Researcher: The target is the regulatory protein MarR from Chloroflexota: MSIQPDISSADVMPAEPEFEAYTLLRQVNLMMDTYNRYDLRREDLTVPQFMILNYATPEGIPLSTISSRMLCDNSNLTGIVERLASKGFVERRPDPQDRRVSLISLTPAGAEKLRRIKPRHHAGVSRRMRTLAPQEVAQLRTLLQTLFDGLLDQPTTEPSDDH

The starting design is a 79-residue minibinder: MSLKKVKKINKKVKKDIKKLKKKKKLKRDDKMFIYQLLEQLYASEDFLNKNYDVKSDEYKEVMSVINDLMDQLYDLLFG

Modelled complex:
């Protein structure tokens, strides 16, 4: 939940279903994100580090490809990669075909780390989602997919009065 | 967001943690407050990662404080 203007005054406003649903979605996402960060921290990993481990391959993948998938600048990603490399989980090397391209390779230690923690992470997420009954999870998935598709098809802004 | 605002957030979060640690038992509202404090630290972390070199003294100094505060909040919430 982001910091919003304080509406802790005594004013009571009827909750609109759309806004209430949006507020709960933000709160649930924050709580799930916190659990995920906590679980990974016990493995001595941040969320971005775990994402890089999932993208990296033993053969090597361009840093720019990871940057695109993570929606972050190469400069920010370089620092995260350097920390993973200092742990022995990845290596950064020039592409032999084009030395201007930086490749990120998953080391055997990195692959083993990912193999061990990925199922535990998935199981943790699944366990928390089982707060809902199986039928409720299926319904939620469908509703979230509908919302996702609708938002993806929207123009760059909400319908506007471009005068 | 600025580095000055990040440092101000860190100071505020430190004070809030001291208040939370004085409580014998954390209520539901206290736990939701901890999630909100963590959200502020996540935003501060994102700002630093986007705007500062991870090798710089400024990044290292401020990020070290953020990480310590996160550890304390995680301990309160899950410990």
């Amino acid at each position: 939940m982001s910091i919003q203007p304080d509406i802790s005054s005594a004013d009571v406003m009827p909750a609109e279903p759309e806004f209430e649903a949006y507020t709960l979605l933000r709160q649930v996402n924050l709580m799930m994100d916190t659990y995920n960060r906590y679980d990974l921290r016990r493995e001595d990993l941040t969320v971005p580090q775990f994402m890089i481990l999932n993208y990296a391959t033993p053969e090597g993948i361009p840093l720019s490809t990871i940057s695109s998938r993570m929606l972050c600048d190469n400069s920010n990603l370089t620092g995260i990669v350097e920390r993973l490399a200092s742990k022995g989980f990845v290596e950064r090397r020039p592409d032999p075909q084009d030395r201007r391209v930086s490749l990120i390779s998953l080391t055997p230690a990195g692959a083993e780390k990912l193999r061990r923690i990925k199922p535990r992470h998935h199981a943790g997420v699944s366990r928390r989602m089982r707060t809902l009954a199986p039928q409720e999870v299926a319904q939620l998935r469908t509703l979230l997919q509908t919302l996702f598709d609708g938002l993806l098809d929207q123009p760059t802004t909400e319908p506007s009065d471009d005068h | 967001m600025s580095l000055k605002k990040v440092k101000k957030i860190n100071k505020k979060v430190k004070k809030d943690i001291k208040k939370l640690k004085k409580k014998k038992k954390l209520k539901r509202d206290d736990k939701m407050f901890i999630y909100q404090l963590l959200e502020q630290l996540y935003a501060s972390e994102d700002f630093l990662n986007k705007n500062y070199d991870v090798k710089s003294d400024e990044y290292k100094e401020v990020m070290s404080v953020i990480n310590d505060l996160m550890d304390q909040l995680y301990d309160l919430l899950f410990g």

Where do they meet?

Modeller: On a helical face of the target. The binder's second helix lays M32, Y35, E39 and Y42 against target L30, M31 and T34, while its E45 pairs with target R37. From the third helix, N67, D71, Y74 and F78 cover target T34, Y35, Y38 and R41. All structures and binding changes here are computed predictions, not experimental observations.

Researcher: Take N49D with Y74V. Binder N49 grazes target N76, and Y74 rests on target Y38 and R41. Where does this variant land relative to the starting design?

Modeller: Below it in the predictions, with no reliable pose. Valine may be too short to replace the ring, but the new charge at 49 could also be responsible.

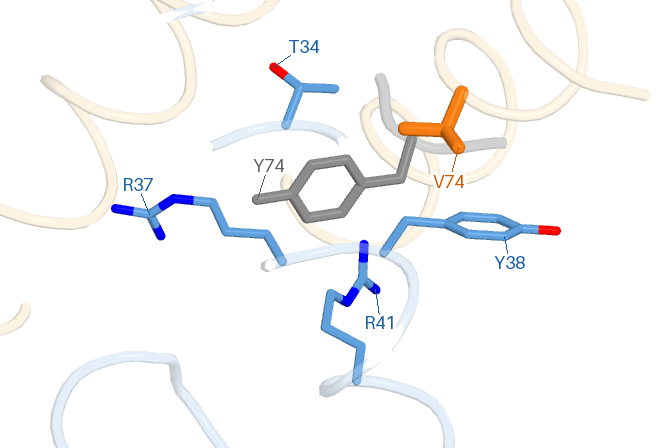
Y74V beside target T34, R37, Y38 and R41, with the old side chain gray, the new one orange and the target's residues blue. Throughout, dashed lines are the polar contacts of just the one model drawn; a bond that most other predictions lack is treated as absent in the text.

Researcher: Evaluate L38M, where the binder's leucine only brushes target T34: better binder, worse or equivalent?

Modeller: A worse binder, by prediction, and its placement is uncertain. So light a contact does not explain that. The starting sequence remains the working design.

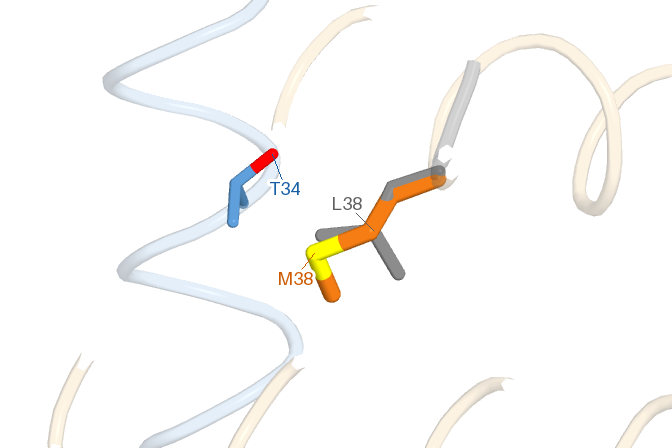
L38M near target T34, with the variant laid onto the earlier design's pose.

Researcher: Y74F removes just the hydroxyl from the ring lying on target Y38 and R41. Tighter or looser?

Modeller: Tighter, as modelled. Phenylalanine keeps those contacts and also reaches target T34. The hydroxyl had no hydrogen bond to the target, so a purely nonpolar ring probably settles in more easily. Y74F enters the working design.

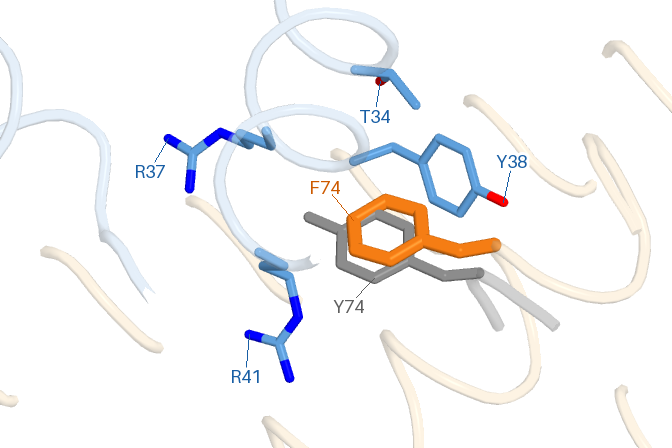
Y74F among target T34, R37, Y38 and R41.

Researcher: Next is D71P with F78M. Binder D71 forms a salt bridge with target R41, and F78 sits against target T34, Y35 and Y38. Where does the variant land?

Modeller: It is predicted to fall below the working design. Proline only skims target Y38, and methionine finds no lasting contact. The binder shifts, bringing its Y35 against the target's Y35 but pulling E39 off target R26 and L30. Proline tends to disrupt helices and methionine lacks a flat ring, so either could be costly.

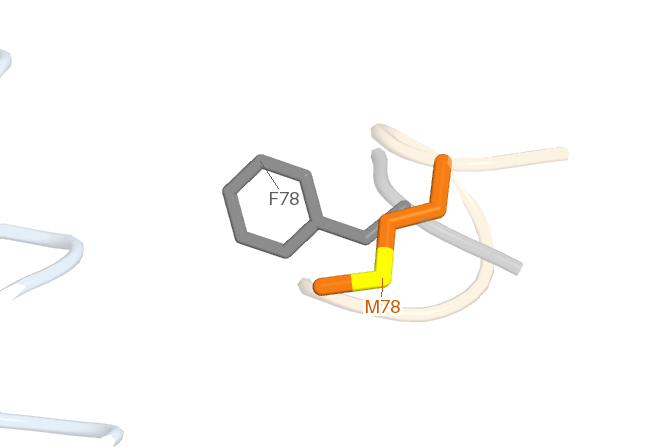
F78M, with the old binder laid onto the new pose and no target residue near enough to draw.

Researcher: How about Y42A with F78Y? Binder Y42 lies across target L30, T34 and R37 and hydrogen-bonds to T34, while F78 has the contacts just described. Better, worse or equivalent?

Modeller: A far worse binder, the model predicts. Alanine scarcely reaches target R37. Y78 hydrogen-bonds to the backbone of target Y35 but leaves T34. The pose moves, and the salt bridges to target R26 and R37 break. Losing the large ring at 42 is a plausible cause, though the substitutions cannot be separated.

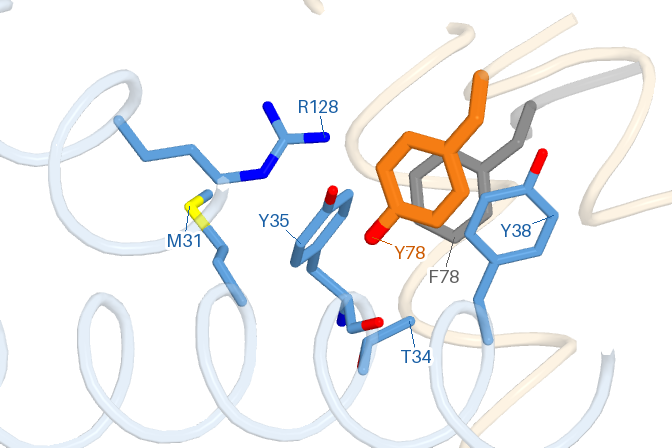
F78Y with target M31, T34, Y35, Y38 and R128.

Researcher: Now M70H with F78L. Binder M70 just touches target R41, and F78 is again the ring on target T34, Y35 and Y38. Tighter or looser?

Modeller: Much looser in the prediction. Histidine packs against target Y38 and R41, but leucine makes only glancing contact with Y35 and Y38. The binder shifts, and its Y42 loses the hydrogen bond to target T34. Each replacement of F78 has come with a moved pose, suggesting that it helps seat the binder, although none is tested alone.

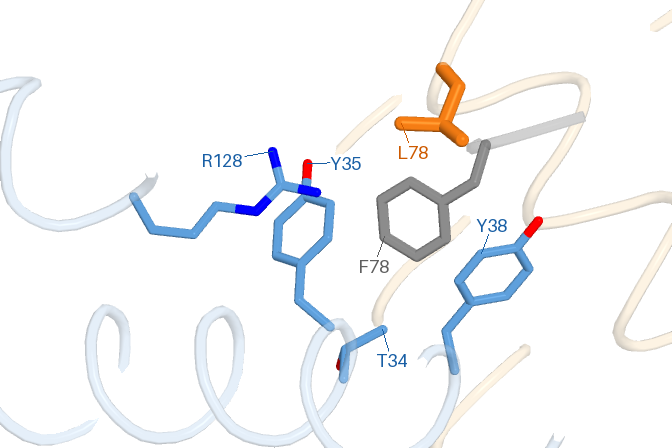
F78L with target T34, Y35, Y38 and R128.

Researcher: Consider Y35H with E45Q. The binder's Y35 covers target L30, M31 and T34, and E45 pairs with target R37. Where does that land?

Modeller: Far below the working design, with no dependable pose predicted. Histidine is smaller and more polar on a largely nonpolar patch, and glutamine gives up the charge facing the arginine. Either might account for it.

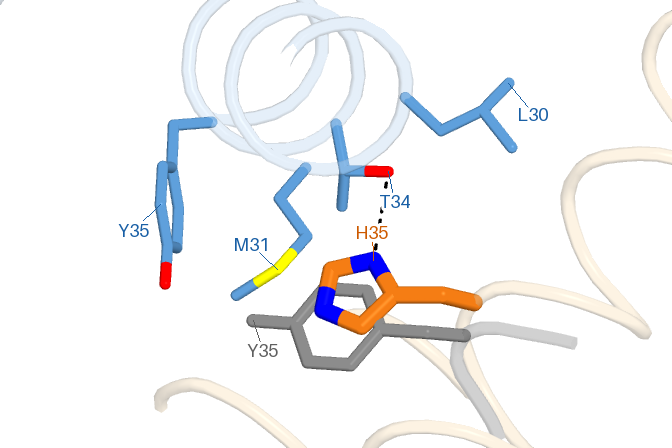
Y35H beside target L30, M31, T34 and Y35.

Researcher: Evaluate D29S with V54W. Binder D29 is in the second helix and V54 in a loop, and neither has a persistent target contact.

Modeller: A better binder, according to the model. W54 packs against target E82 and R83 and hydrogen-bonds to E82, while binder Y59 gains a hydrogen bond to R83. S29 still makes no steady contact. The large indole probably helps by extending the interface onto another target helix, though its effect is not isolated. Both substitutions join the working design.

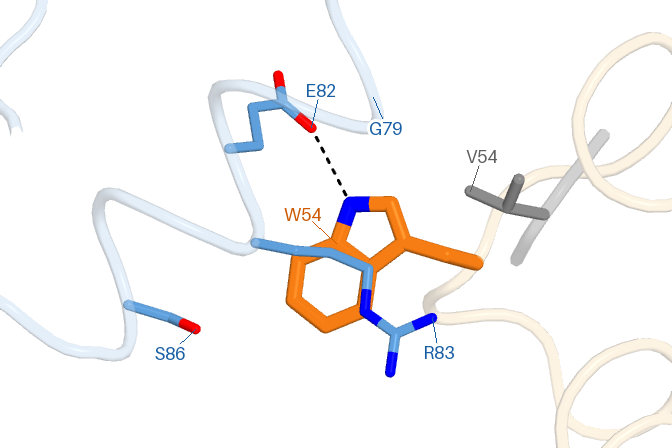
V54W with target G79, E82, R83 and S86.

Researcher: Y35W enlarges the binder ring that rests on target L30, M31 and T34. Tighter or looser?

Modeller: It is expected to be much looser. Tryptophan keeps target M31 and T34 but trades L30 for the target's Y35, and binder W54 loses its hydrogen bond to target E82. Together with the histidine variant, this suggests the patch suits tyrosine's particular size and shape.

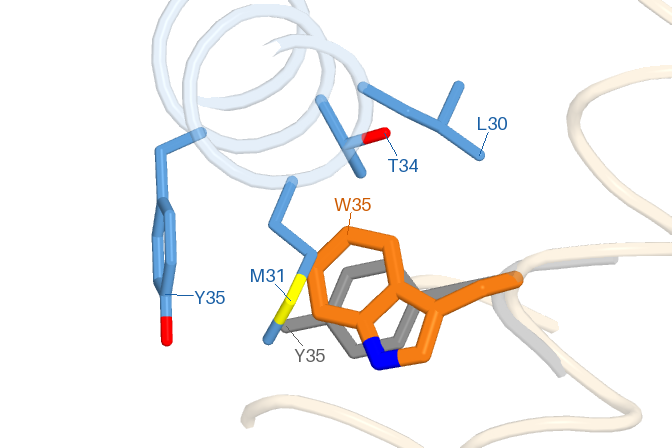
Y35W beside target L30, M31, T34 and Y35.

Researcher: K50L replaces a binder lysine that leans on target N76. Where does the variant land?

Modeller: Far below the working design, as computed. Leucine still touches N76, so the local contact does not explain it. Farther away, binder E39 loses its salt bridge to target R26, and Y42 loses target L30 and its hydrogen bond to T34. The lysine may help position the whole helix.

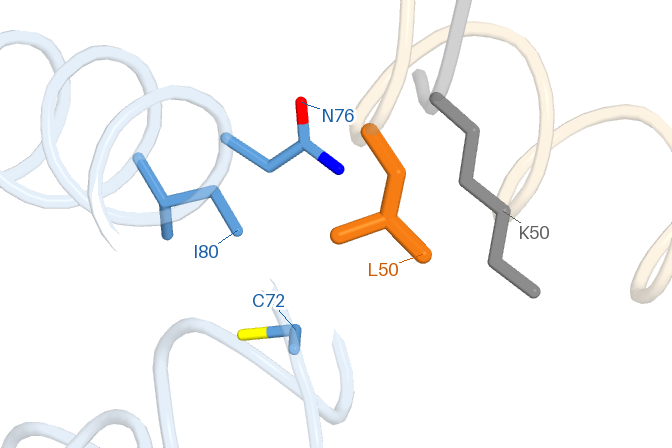
K50L with target C72, N76 and I80.

Researcher: Evaluate E45K with D71V. These binder acids form salt bridges with target R37 and R41, respectively.

Modeller: A far worse binder is predicted, with no trustworthy pose. Lysine would bring a positive charge toward R37, and valine cannot pair with R41. This arginine-rich face probably favors acidic partners, though the share of each is unknown.

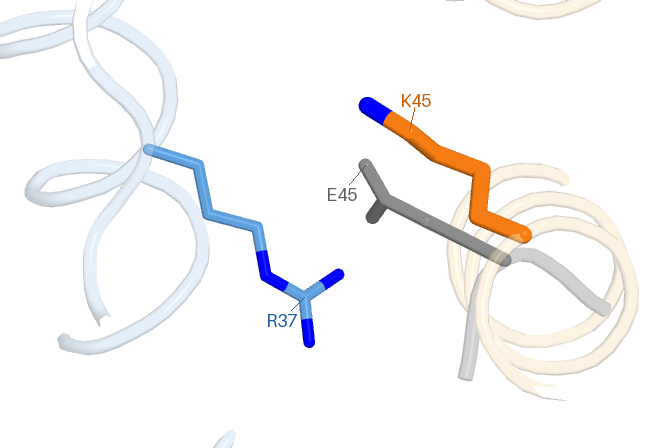
E45K beside target R37.

Researcher: What about K19E with K23I? Binder K19 is in the first helix and K23 in a loop, both without steady target contact. Tighter or looser?

Modeller: Neither; predicted affinity roughly matches the working design, which stays as it is. The new side chains also stay clear of the target, which likely explains why even a charge reversal matters little.

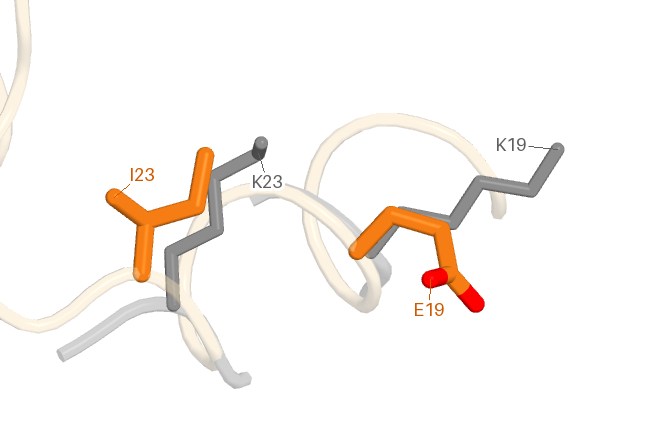
K19E and K23I, with no target residue close enough to draw.

Researcher: Take Y42W with D71W. Binder Y42 packs against target L30, T34 and R37 and hydrogen-bonds to T34, while D71 pairs with target R41. Where does this land?

Modeller: Below the working design in the predictions. W42 keeps target T34 and R37 but loses L30 and the hydrogen bond. W71 spreads over target Y38, R41 and R42 with no salt bridge. Binder E45 switches from target R37 to R41, and E39 lets go of R26. Added bulk apparently does not make up for the original polar pairings.

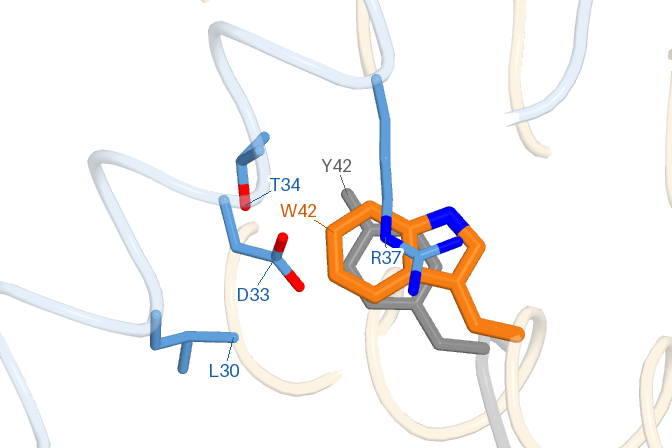
Y42W with target L30, D33, T34 and R37.

Researcher: Evaluate W54V with F74Y, which restores both starting residues. Binder W54 holds target E82 and R83, and F74 lies on target T34, Y38 and R41.

Modeller: A far worse binder, as modelled. Valine touches only R83, and tyrosine loses T34. This fits the earlier gain from Y74F and supports a role for W54, without showing how much each contributes.

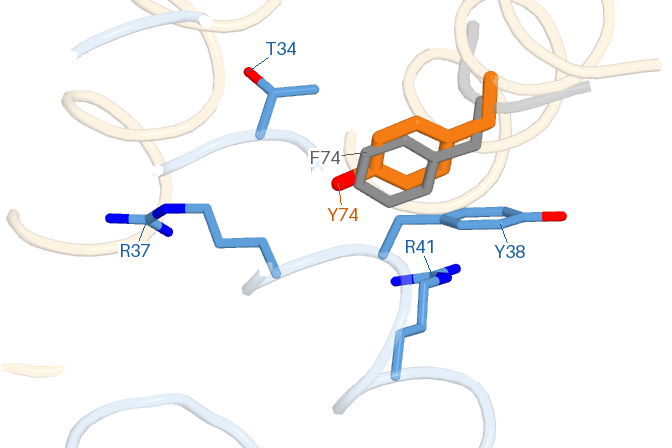
F74Y among target T34, R37, Y38 and R41.

Researcher: Now K19E with N67E. Binder K19 has no stable target contact, while N67 packs against target R41 and hydrogen-bonds to it, including through the backbone. Tighter or looser?

Modeller: Neither; affinity is predicted to be about the same, so neither substitution is kept. E67 rests on R41 without the hydrogen bonds or a salt bridge. Binder F74 picks up target R37, while W54 loses target E82. Those hydrogen bonds may be dispensable, or the changes may offset one another.

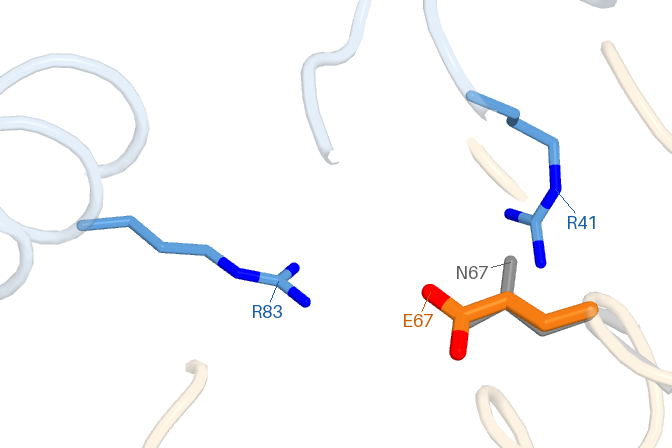
N67E with target R41 and R83.

Researcher: Which design is best overall?

Modeller: The one carrying D29S, V54W and Y74F. It has a confidently modelled interface and is predicted to bind far better than the start. Its sequence is: MSLKKVKKINKKVKKDIKKLKKKKKLKRSDKMFIYQLLEQLYASEDFLNKNYDWKSDEYKEVMSVINDLMDQLFDLLFG

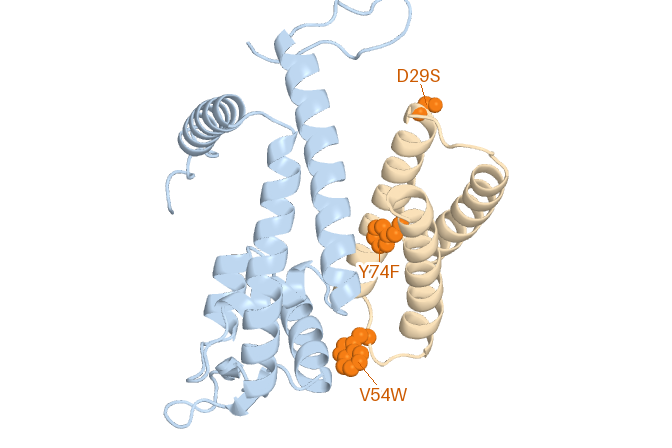
The whole final complex, with the target pale blue, the binder pale orange and the side chains that differ from the start as orange spheres.

Researcher: What does this target want from a binder?

Modeller: The predictions favor aromatic rings along the target's L30 to R41 stretch: tyrosine at binder positions 35 and 42, with the latter hydrogen-bonding to target T34, and phenylalanine at 74 and 78. Around them, they favor acids at binder 39, 45 and 71, facing target R26, R37 and R41. Tryptophan at binder 54, supported by Y59, extends the interface to target E82 and R83. Binder L38 and K50 are best kept despite their modest contacts, whereas 19, 23 and 67 appear tolerant.

The predictions disfavor shrinking the central rings, enlarging the tyrosines to tryptophan, adding a hydroxyl at binder 74, placing proline in the third helix, or removing the acids opposite the arginines. Much of that comes from paired substitutions, so the firmest preferences are those tested alone: leucine over methionine at binder 38, tyrosine over tryptophan at 35, lysine over leucine at 50, and phenylalanine over tyrosine at 74.